Interviewer: What surface of the target does this binder cover?

Designer: The target is an FlgD/Vpr Ig-like domain-containing protein, possibly just one domain of it. The binder, a nanobody, lies across several strands and their adjoining loops, where aromatic and small hydrophobic residues sit beside arginines and lysines. Every structure and outcome here is a computed prediction, and none comes from an assay.

Interviewer: The target sequence is: MSGRGLRYYLGYPEPNPSRGKVMVEYSVPEDVKVRLGVYDVAGRRVRDLVSGRVKAGIHRLEWDRRDVRGRLLPSGVYFLRLEAGEFRKTRKLLLLGR

The starting nanobody is: QVQLVESGGALVQPGGSLRLSCAASGFVNDDYFLRWYRQAPGKEREWVAGMFYEFGTTSYEDSVKGRFTISRDDARNTVYLQMNSLKPEDTAVYYCNVQDRDDYWGQGTQVTVSS

Modelled complex:
Amino acid sequence: MSGRGLRYYLGYPEPNPSRGKVMVEYSVPEDVKVRLGVYDVAGRRVRDLVSGRVKAGIHRLEWDRRDVRGRLLPSGVYFLRLEAGEFRKTRKLLLLGR
Amino acid sequence: QVQLVESGGALVQPGGSLRLSCAASGFVNDDYFLRWYRQAPGKEREWVAGMFYEFGTTSYEDSVKGRFTISRDDARNTVYLQMNSLKPEDTAVYYCNVQDRDDYWGQGTQVTVSS
């Protein structure tokens, strides 16, 4: 752990369950390449939220519940996965009907 | 290194049952998808069922829902596919697959449903 208390982590998506937009928070203790993706129950990646090098720190973003083509994802179970260097973490997300 | 070995494929009559096994080794954590695929002659390989291992969340292709069930035995590092009410259209080579950063595949096991 760095001397600033920063660490690798992926927060729980909020709200969860969600009827719409989802707030996502993660952190990295160093500049690193990350992939933050949304996966369906069959393991298919339906959206990349972050892909590339990010600076050390806490990162927050809002996901609009849309896939790469801009279509709203249907209700169901999804997985939010962060890959950052050797760190990997997944959170379960439930999208409700709109 | 992840290694997967399927077993349990056999010839069964329509309406019969069969349990496939996928013996898995080389995992360092449980943050992965374990999936069953099948490939019938002349067809593309298709997804049948899956489980996100850490949470135990399972999912099934519509044509097998209610007939197929994934389960696991962590002491033996083995995942099972219980197949009930088998139909001729279930005839295929069944593959165990693990999706981590990469895809890992077993060799396949033949299931034949025929009278």
């Amino acid at each position: 752990m760095s001397g600033r208390g920063l660490r690798y982590y992926l927060g729980y998506p909020e709200p969860n369950p969600s009827r719409g937009k989802v707030m996502v928070e993660y952190s990295v203790p160093e500049d690193v390449k990350v992939r933050l993706g949304v996966y369906d129950v069959a393991g298919r990646r339906v959206r990349d939220l972050v892909s590339g090098r990010v600076k050390a720190g806490i990162h927050r973003l809002e996901w609009d519940r849309r896939d790469v083509r801009g279509r709203l994802l249907p209700s169901g179970v999804y997985f939010l996965r962060l890959e950052a260097g050797e760190f990997r973490k997944t959170r379960k997300l439930l999208l409700l009907g709109r | 290194q992840v290694q997967l070995v399927e077993s349990g494929g056999a010839l069964v009559q329509p309406g019969g049952s069969l349990r496939l096994s996928c013996a898995a080794s080389g995992f360092v954590n449980d943050d992965y998808f374990l999936r069953w695929y099948r490939q019938a002659p002349g067809k593309e390989r298709e997804w049948v069922a899956g489980m996100f291992y850490e949470f135990g969340t399972t999912s099934y292709e519509d044509s097998v829902k209610g007939r197929f069930t994934i389960s696991r035995d962590d002491a033996r590092n083995t995942v099972y596919l219980q197949m009930n009410s088998l139909k001729p259209e279930d005839t295929a080579v069944y593959y165990c697959n693990v999706q981590d950063r990469d895809d890992y595949w077993g060799q396949g096991t033949q299931v034949t449903v025929s009278s």

Numbering is sequential along each chain, not by an antibody scheme. Each round modifies the parent, the best design so far, and is compared with it. What happens with T57I?

Designer: The binder's T57, in CDR2, rests against the target's F79. Isoleucine is disfavored by the calculation, and the variant has no reliably predicted binding position. It keeps threonine's branching but adds bulk and lacks the hydroxyl, so size or polarity may matter here.

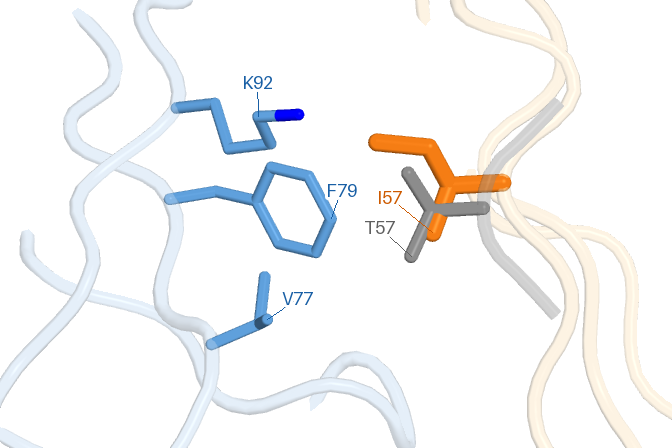
T57I is shown near target V77, F79 and K92, with the old side chain gray, the new one orange and target residues blue. These views use one predicted model apiece and draw its polar contacts as dashes; the text goes by what most predictions agree on, which may be fewer bonds.

Interviewer: What about R35Y+T57K+S59D?

Designer: In the binder, R35 of CDR1 hydrogen-bonds to the backbone of target A42, and T57 meets F79. S59 of CDR2 lies against target V41 and bonds to its backbone. The calculation disfavors the combination and cannot place it with confidence. Disturbing two links to the same target loop could be costly, but no single change can be blamed.

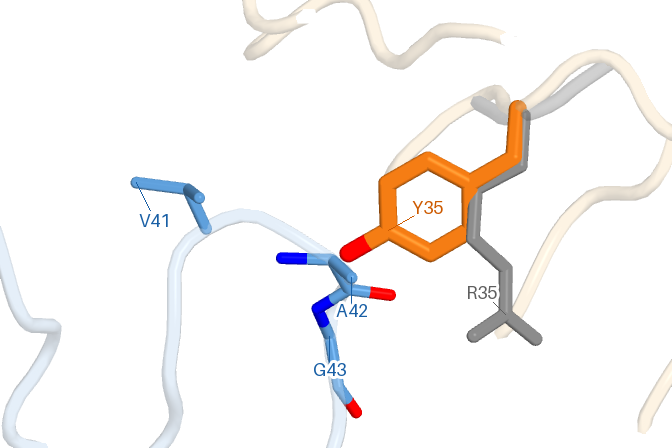
R35Y is shown with target V41, A42 and G43, with the variant laid onto the parent's pose.

Interviewer: And T57K alone?

Designer: This replaces only the threonine against target F79. It is disfavored too, again without a dependable pose. A long, positive side chain may suit neither the aromatic ring nor the target's nearby K92. This change is harmful by itself, which leaves the other two from the previous round unjudged.

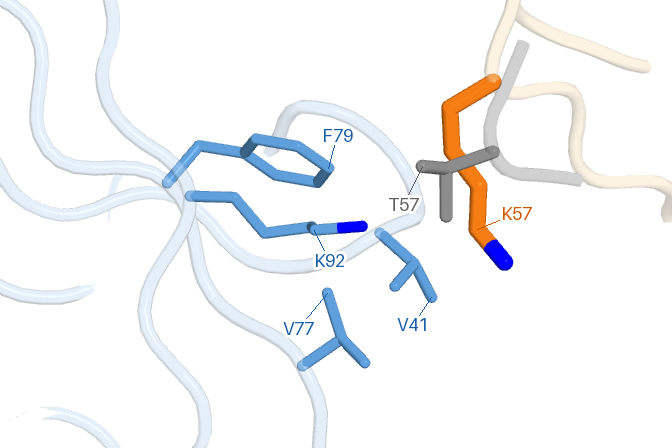
T57K is shown with target V41, V77, F79 and K92.

Interviewer: How does T57A fare?

Designer: It trims that same threonine beside target F79 to a methyl group. The calculation disfavors it, and the binding position is uncertain. With larger, charged and smaller replacements all losing, I infer that the site suits threonine's particular mix of compact branching and a hydroxyl.

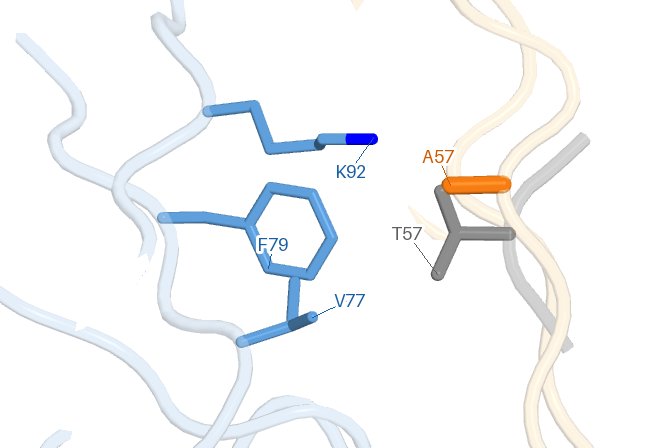
T57A is shown with target V77, F79 and K92.

Interviewer: What does R101Y do?

Designer: The binder's R101, in CDR3, hydrogen-bonds to the backbone of target G85 and lies against target R88, despite their shared positive charge. Tyrosine comes out disfavored, with no trustworthy pose. Removing a possible repulsion is apparently not enough, perhaps because arginine's flexible reach to the G85 loop is worth more.

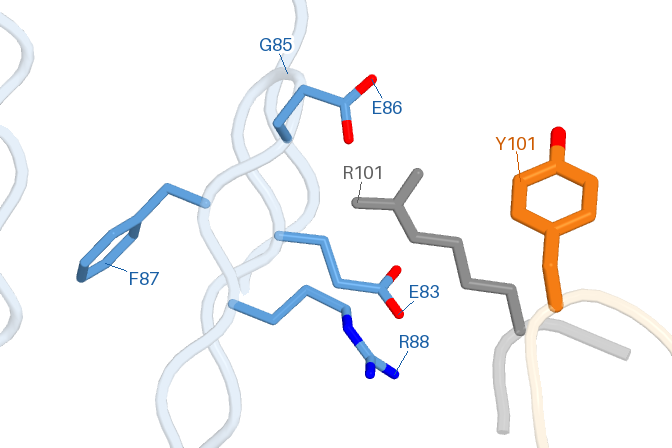
R101Y is shown with target E83, G85, E86, F87 and R88, with the variant laid onto the parent's pose.

Interviewer: And S59N?

Designer: The binder's serine touches target V41 and bonds to its backbone. The calculation disfavors asparagine and settles on no clear placement. An amide can also form hydrogen bonds, but it may be too large this close to the loop. The starting design is still the parent.

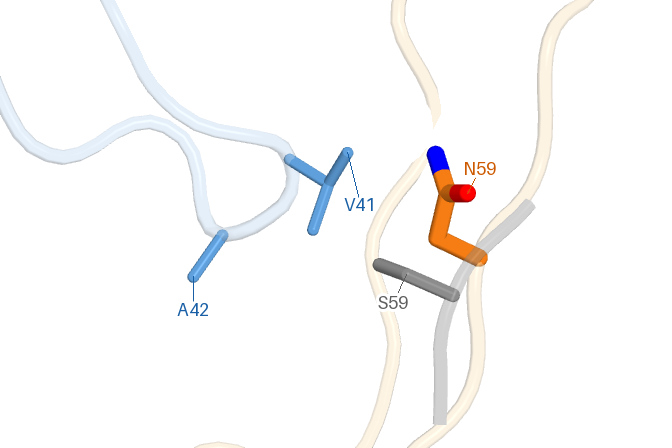
S59N is shown with target V41 and A42.

Interviewer: What comes of D100L?

Designer: D100, in the binder's CDR3, forms a salt bridge with target R88. Leucine is favored by the calculation and is carried forward. It only grazes the target's R81, E83 and R88, while the binder's D31 gains a hydrogen bond to the backbone of target K89. Those contacts don't fully explain the gain. An exposed salt bridge can be worth little once the cost of shedding water is paid, and that may be so here.

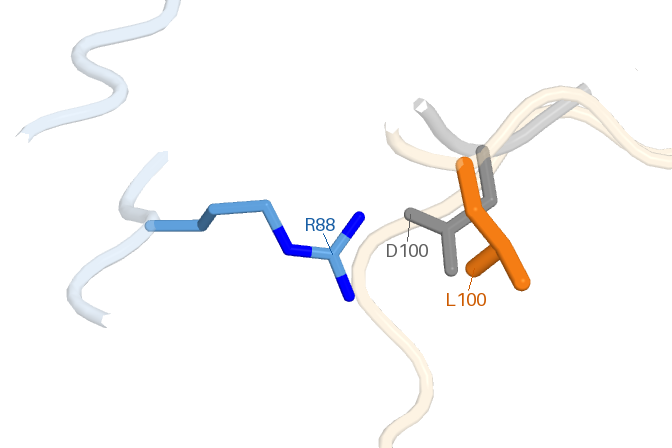
D100L is shown with target R88.

Interviewer: How about N29D?

Designer: The binder's N29, in CDR1, hydrogen-bonds to target R88. The calculation favors aspartate, so it joins the parent. The hydrogen bond becomes a salt bridge, although binder D31 loses its bond to the K89 backbone and binder R101 comes close to the like charge of R88. The likely benefit is a negative charge added with almost no change of shape, at a position already facing the arginine.

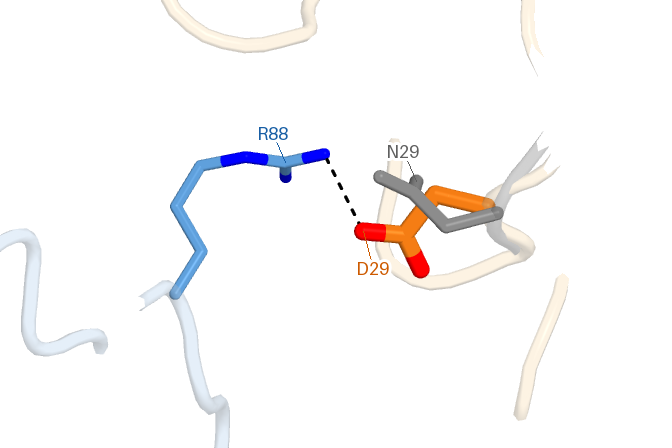
N29D is shown with target R88.

Interviewer: What happens with T58I?

Designer: T58, in the binder's CDR2, has no lasting contact with the target. This change is favored, and it is kept. Isoleucine makes no lasting contact either, so the interface doesn't explain the result. It might steady the nanobody's own structure between T57 and S59, but that is a guess.

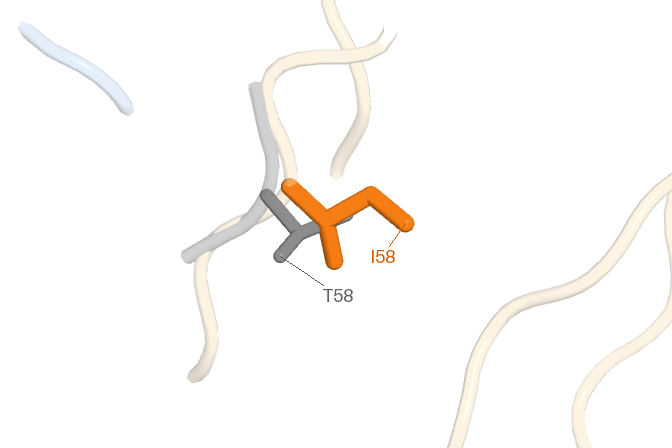
T58I is shown, with no target residue close enough to be drawn.

Interviewer: And F33W?

Designer: The binder's F33, in CDR1, nestles against target Y39, G43, F79 and R81. Tryptophan is neither favored nor disfavored by the calculation, so the parent keeps phenylalanine. The larger ring retains those contacts and adds a hydrogen bond to the V41 backbone, and the backbone of binder L100 now bonds to target R81. However, binder D31 loses a salt bridge with R88 and its contact with K89, and binder Q99 loses a bond to R81. The gains and losses plausibly cancel.

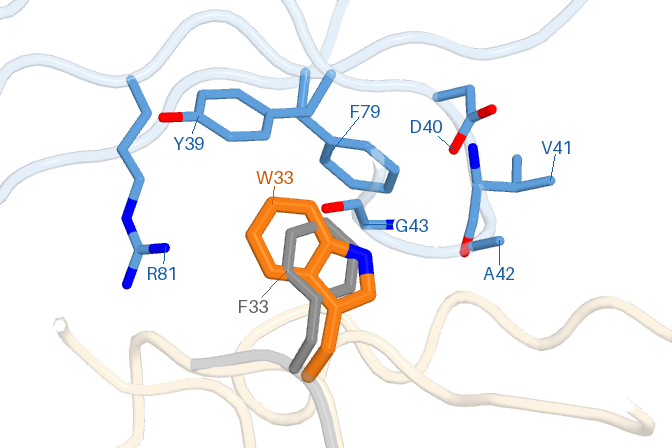
F33W is shown with target Y39, D40, V41, A42, G43, F79 and R81.

Interviewer: What about D31Q?

Designer: D31, in the binder's CDR1, forms salt bridges with target R81 and R88, and its backbone also bonds to R88. It touches K89 and hydrogen-bonds to both the side chain and backbone of T90. The calculation disfavors glutamine. The T90 bonds survive, as does contact with R88 and K89, but both salt bridges go, and binder F33 loses touch with R81. A longer, neutral side chain seems a poor match for this positive patch.

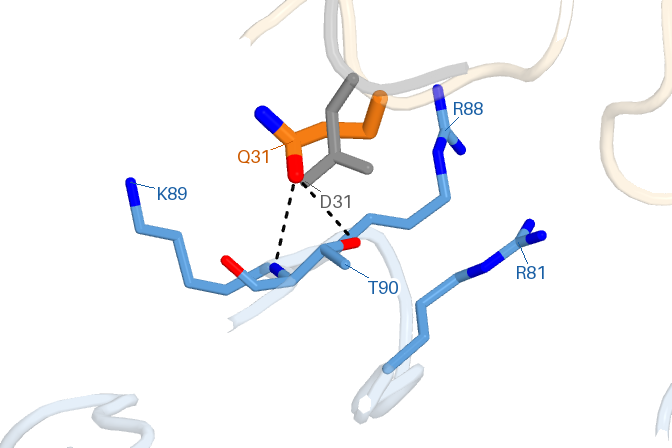
D31Q is shown with target R81, R88, K89 and T90.

Interviewer: What is the outcome of F33W+G56N+Q99L?

Designer: In the parent, F33 sits against target Y39, G43, F79 and R81, while G56 in CDR2 has no persistent target contact. Q99 in CDR3 hydrogen-bonds to target R81 and the G43 backbone. The calculation strongly favors this combination, and all three changes enter the parent.

W33 keeps the ring's contacts and bonds to the V41 backbone, L99 rests on G43, and N56 stays clear of the target. The binder's L100 also gains a backbone bond to R81, and its R101 now leans on target E83. Since tryptophan alone made little difference, the gain seems to need at least one companion change. Leucine may suit the space beside the larger ring better than glutamine, but neither Q99L nor G56N is tested separately.

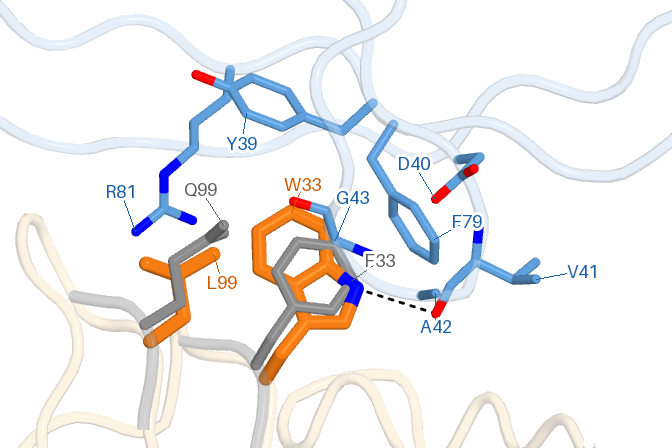
F33W and Q99L are shown with target Y39, D40, V41, A42, G43, F79 and R81.

Interviewer: How does R101Y fare in this parent?

Designer: Here the binder's arginine lies on target E83 and bonds to the G85 backbone. Tyrosine is again disfavored. This time it has predicted contacts, touching target E83, E86 and R88 and bonding to the E86 backbone, while binder D31 gains contact with R88. Those don't compensate. Both results suggest that arginine's bond to G85, and perhaps its positive charge near the glutamates, suits this loop better than a ring.

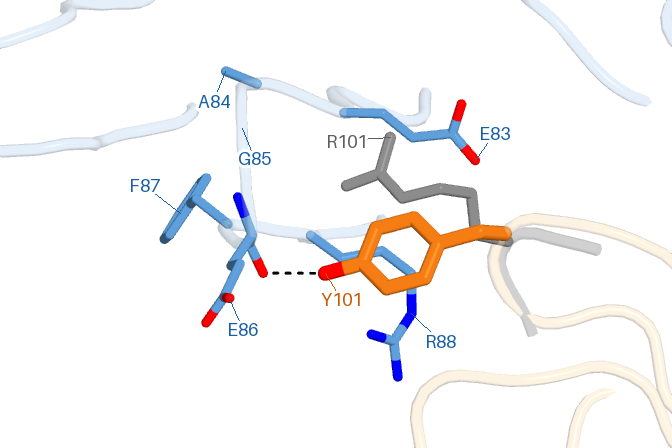
R101Y is shown with target E83, A84, G85, E86, F87 and R88.

Interviewer: And W33M?

Designer: The binder's tryptophan spans target Y39, G43, F79 and R81 and bonds to the V41 backbone. Methionine is heavily disfavored by the calculation, with no reliable pose. It is hydrophobic, but a thin, flexible chain probably cannot stand in for a broad, flat ring.

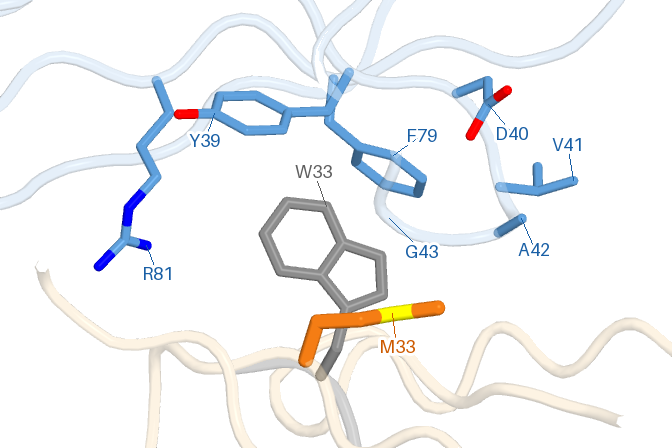
W33M is shown with target Y39, D40, V41, A42, G43, F79 and R81.

Interviewer: What about W33I?

Designer: It replaces the same ring, which touches target Y39, G43, F79 and R81 and bonds to V41. The calculation disfavors it by a wide margin. Isoleucine reaches only G43, and its neighbors shift. Binder R35 switches its bond from the A42 backbone to that of G43, binder F52 leaves T90 for V41 and G43, and binder D31 loses its backbone bond to R88. I infer that an aromatic ring here both covers the patch and keeps the surrounding contacts aligned.

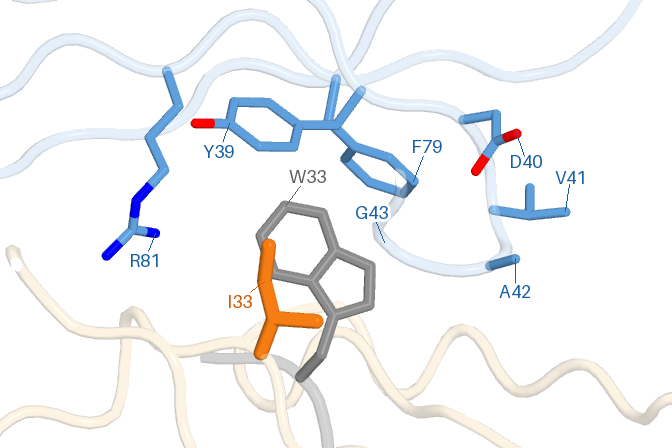
W33I is shown with target Y39, D40, V41, A42, G43, F79 and R81.

Interviewer: What does D31E do?

Designer: In this parent, the binder's D31 forms a salt bridge with target R81, and its backbone bonds to R81 and R88. It touches K89 and bonds to the K89 and T90 backbones and the T90 side chain. Glutamate is disfavored. It keeps the T90 bonds and its backbone bond to R81, but its salt bridge moves to K89, and the bonds to R88 and the K89 backbone disappear. Together with the glutamine result, this suggests that charge alone is insufficient and aspartate's shorter length matters.

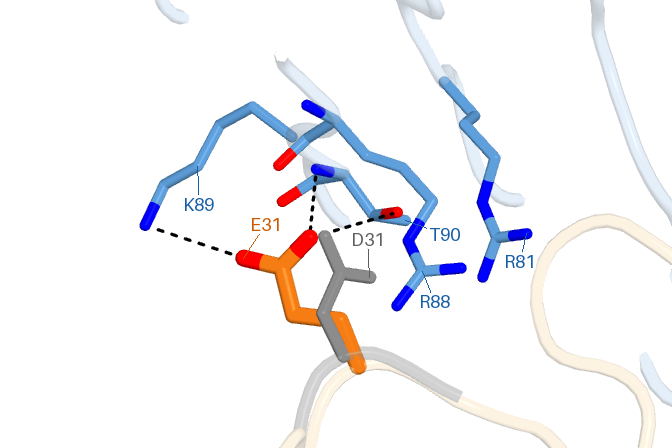
D31E is shown with target R81, R88, K89 and T90.

Interviewer: Which design is best overall?

Designer: The one carrying N29D+F33W+G56N+T58I+Q99L+D100L. The calculation strongly favors it over the start and predicts its interface with confidence.

Its sequence is: QVQLVESGGALVQPGGSLRLSCAASGFVDDDYWLRWYRQAPGKEREWVAGMFYEFNTISYEDSVKGRFTISRDDARNTVYLQMNSLKPEDTAVYYCNVLLRDDYWGQGTQVTVSS

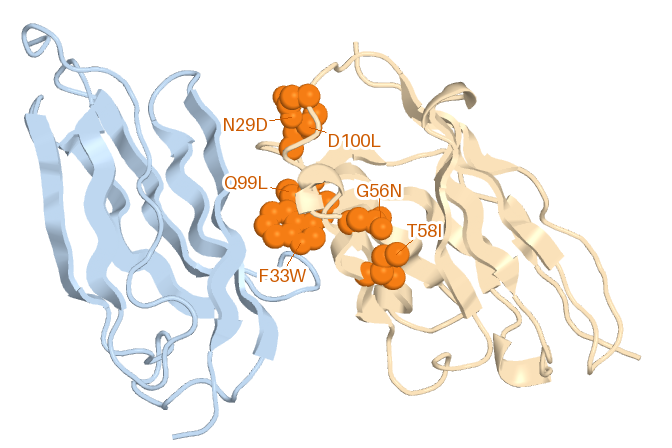
The final complex is shown with the target pale blue, the binder pale orange and the side chains that differ from the start as orange spheres.

Interviewer: So what does this target want from a binder?

Designer: The predictions favor an aromatic ring at binder position 33, covering target Y39, G43, F79 and R81. Tryptophan does best when accompanied by L99 and N56. They also favor short acidic side chains facing the target's arginines, with D29 at R88 and D31 at R81 and along the K89 and T90 backbone. Binder T57 suits F79 and, in the best design, bonds to K92. Small S59 suits target V41, and R101 suits the G85 loop. Leucine at 100 and isoleucine at 58 are preferred for less clear reasons.

The modelled interface also rests on binder F52 and F55 over target F79 and T90, binder E54 paired with K89, and binder R35 and W47 at A42, though none of these is tested alone. The predictions argue against aliphatic replacements at 33, longer side chains at 31 or 59, tyrosine at 101, and exchanging T57 for isoleucine, lysine or alanine.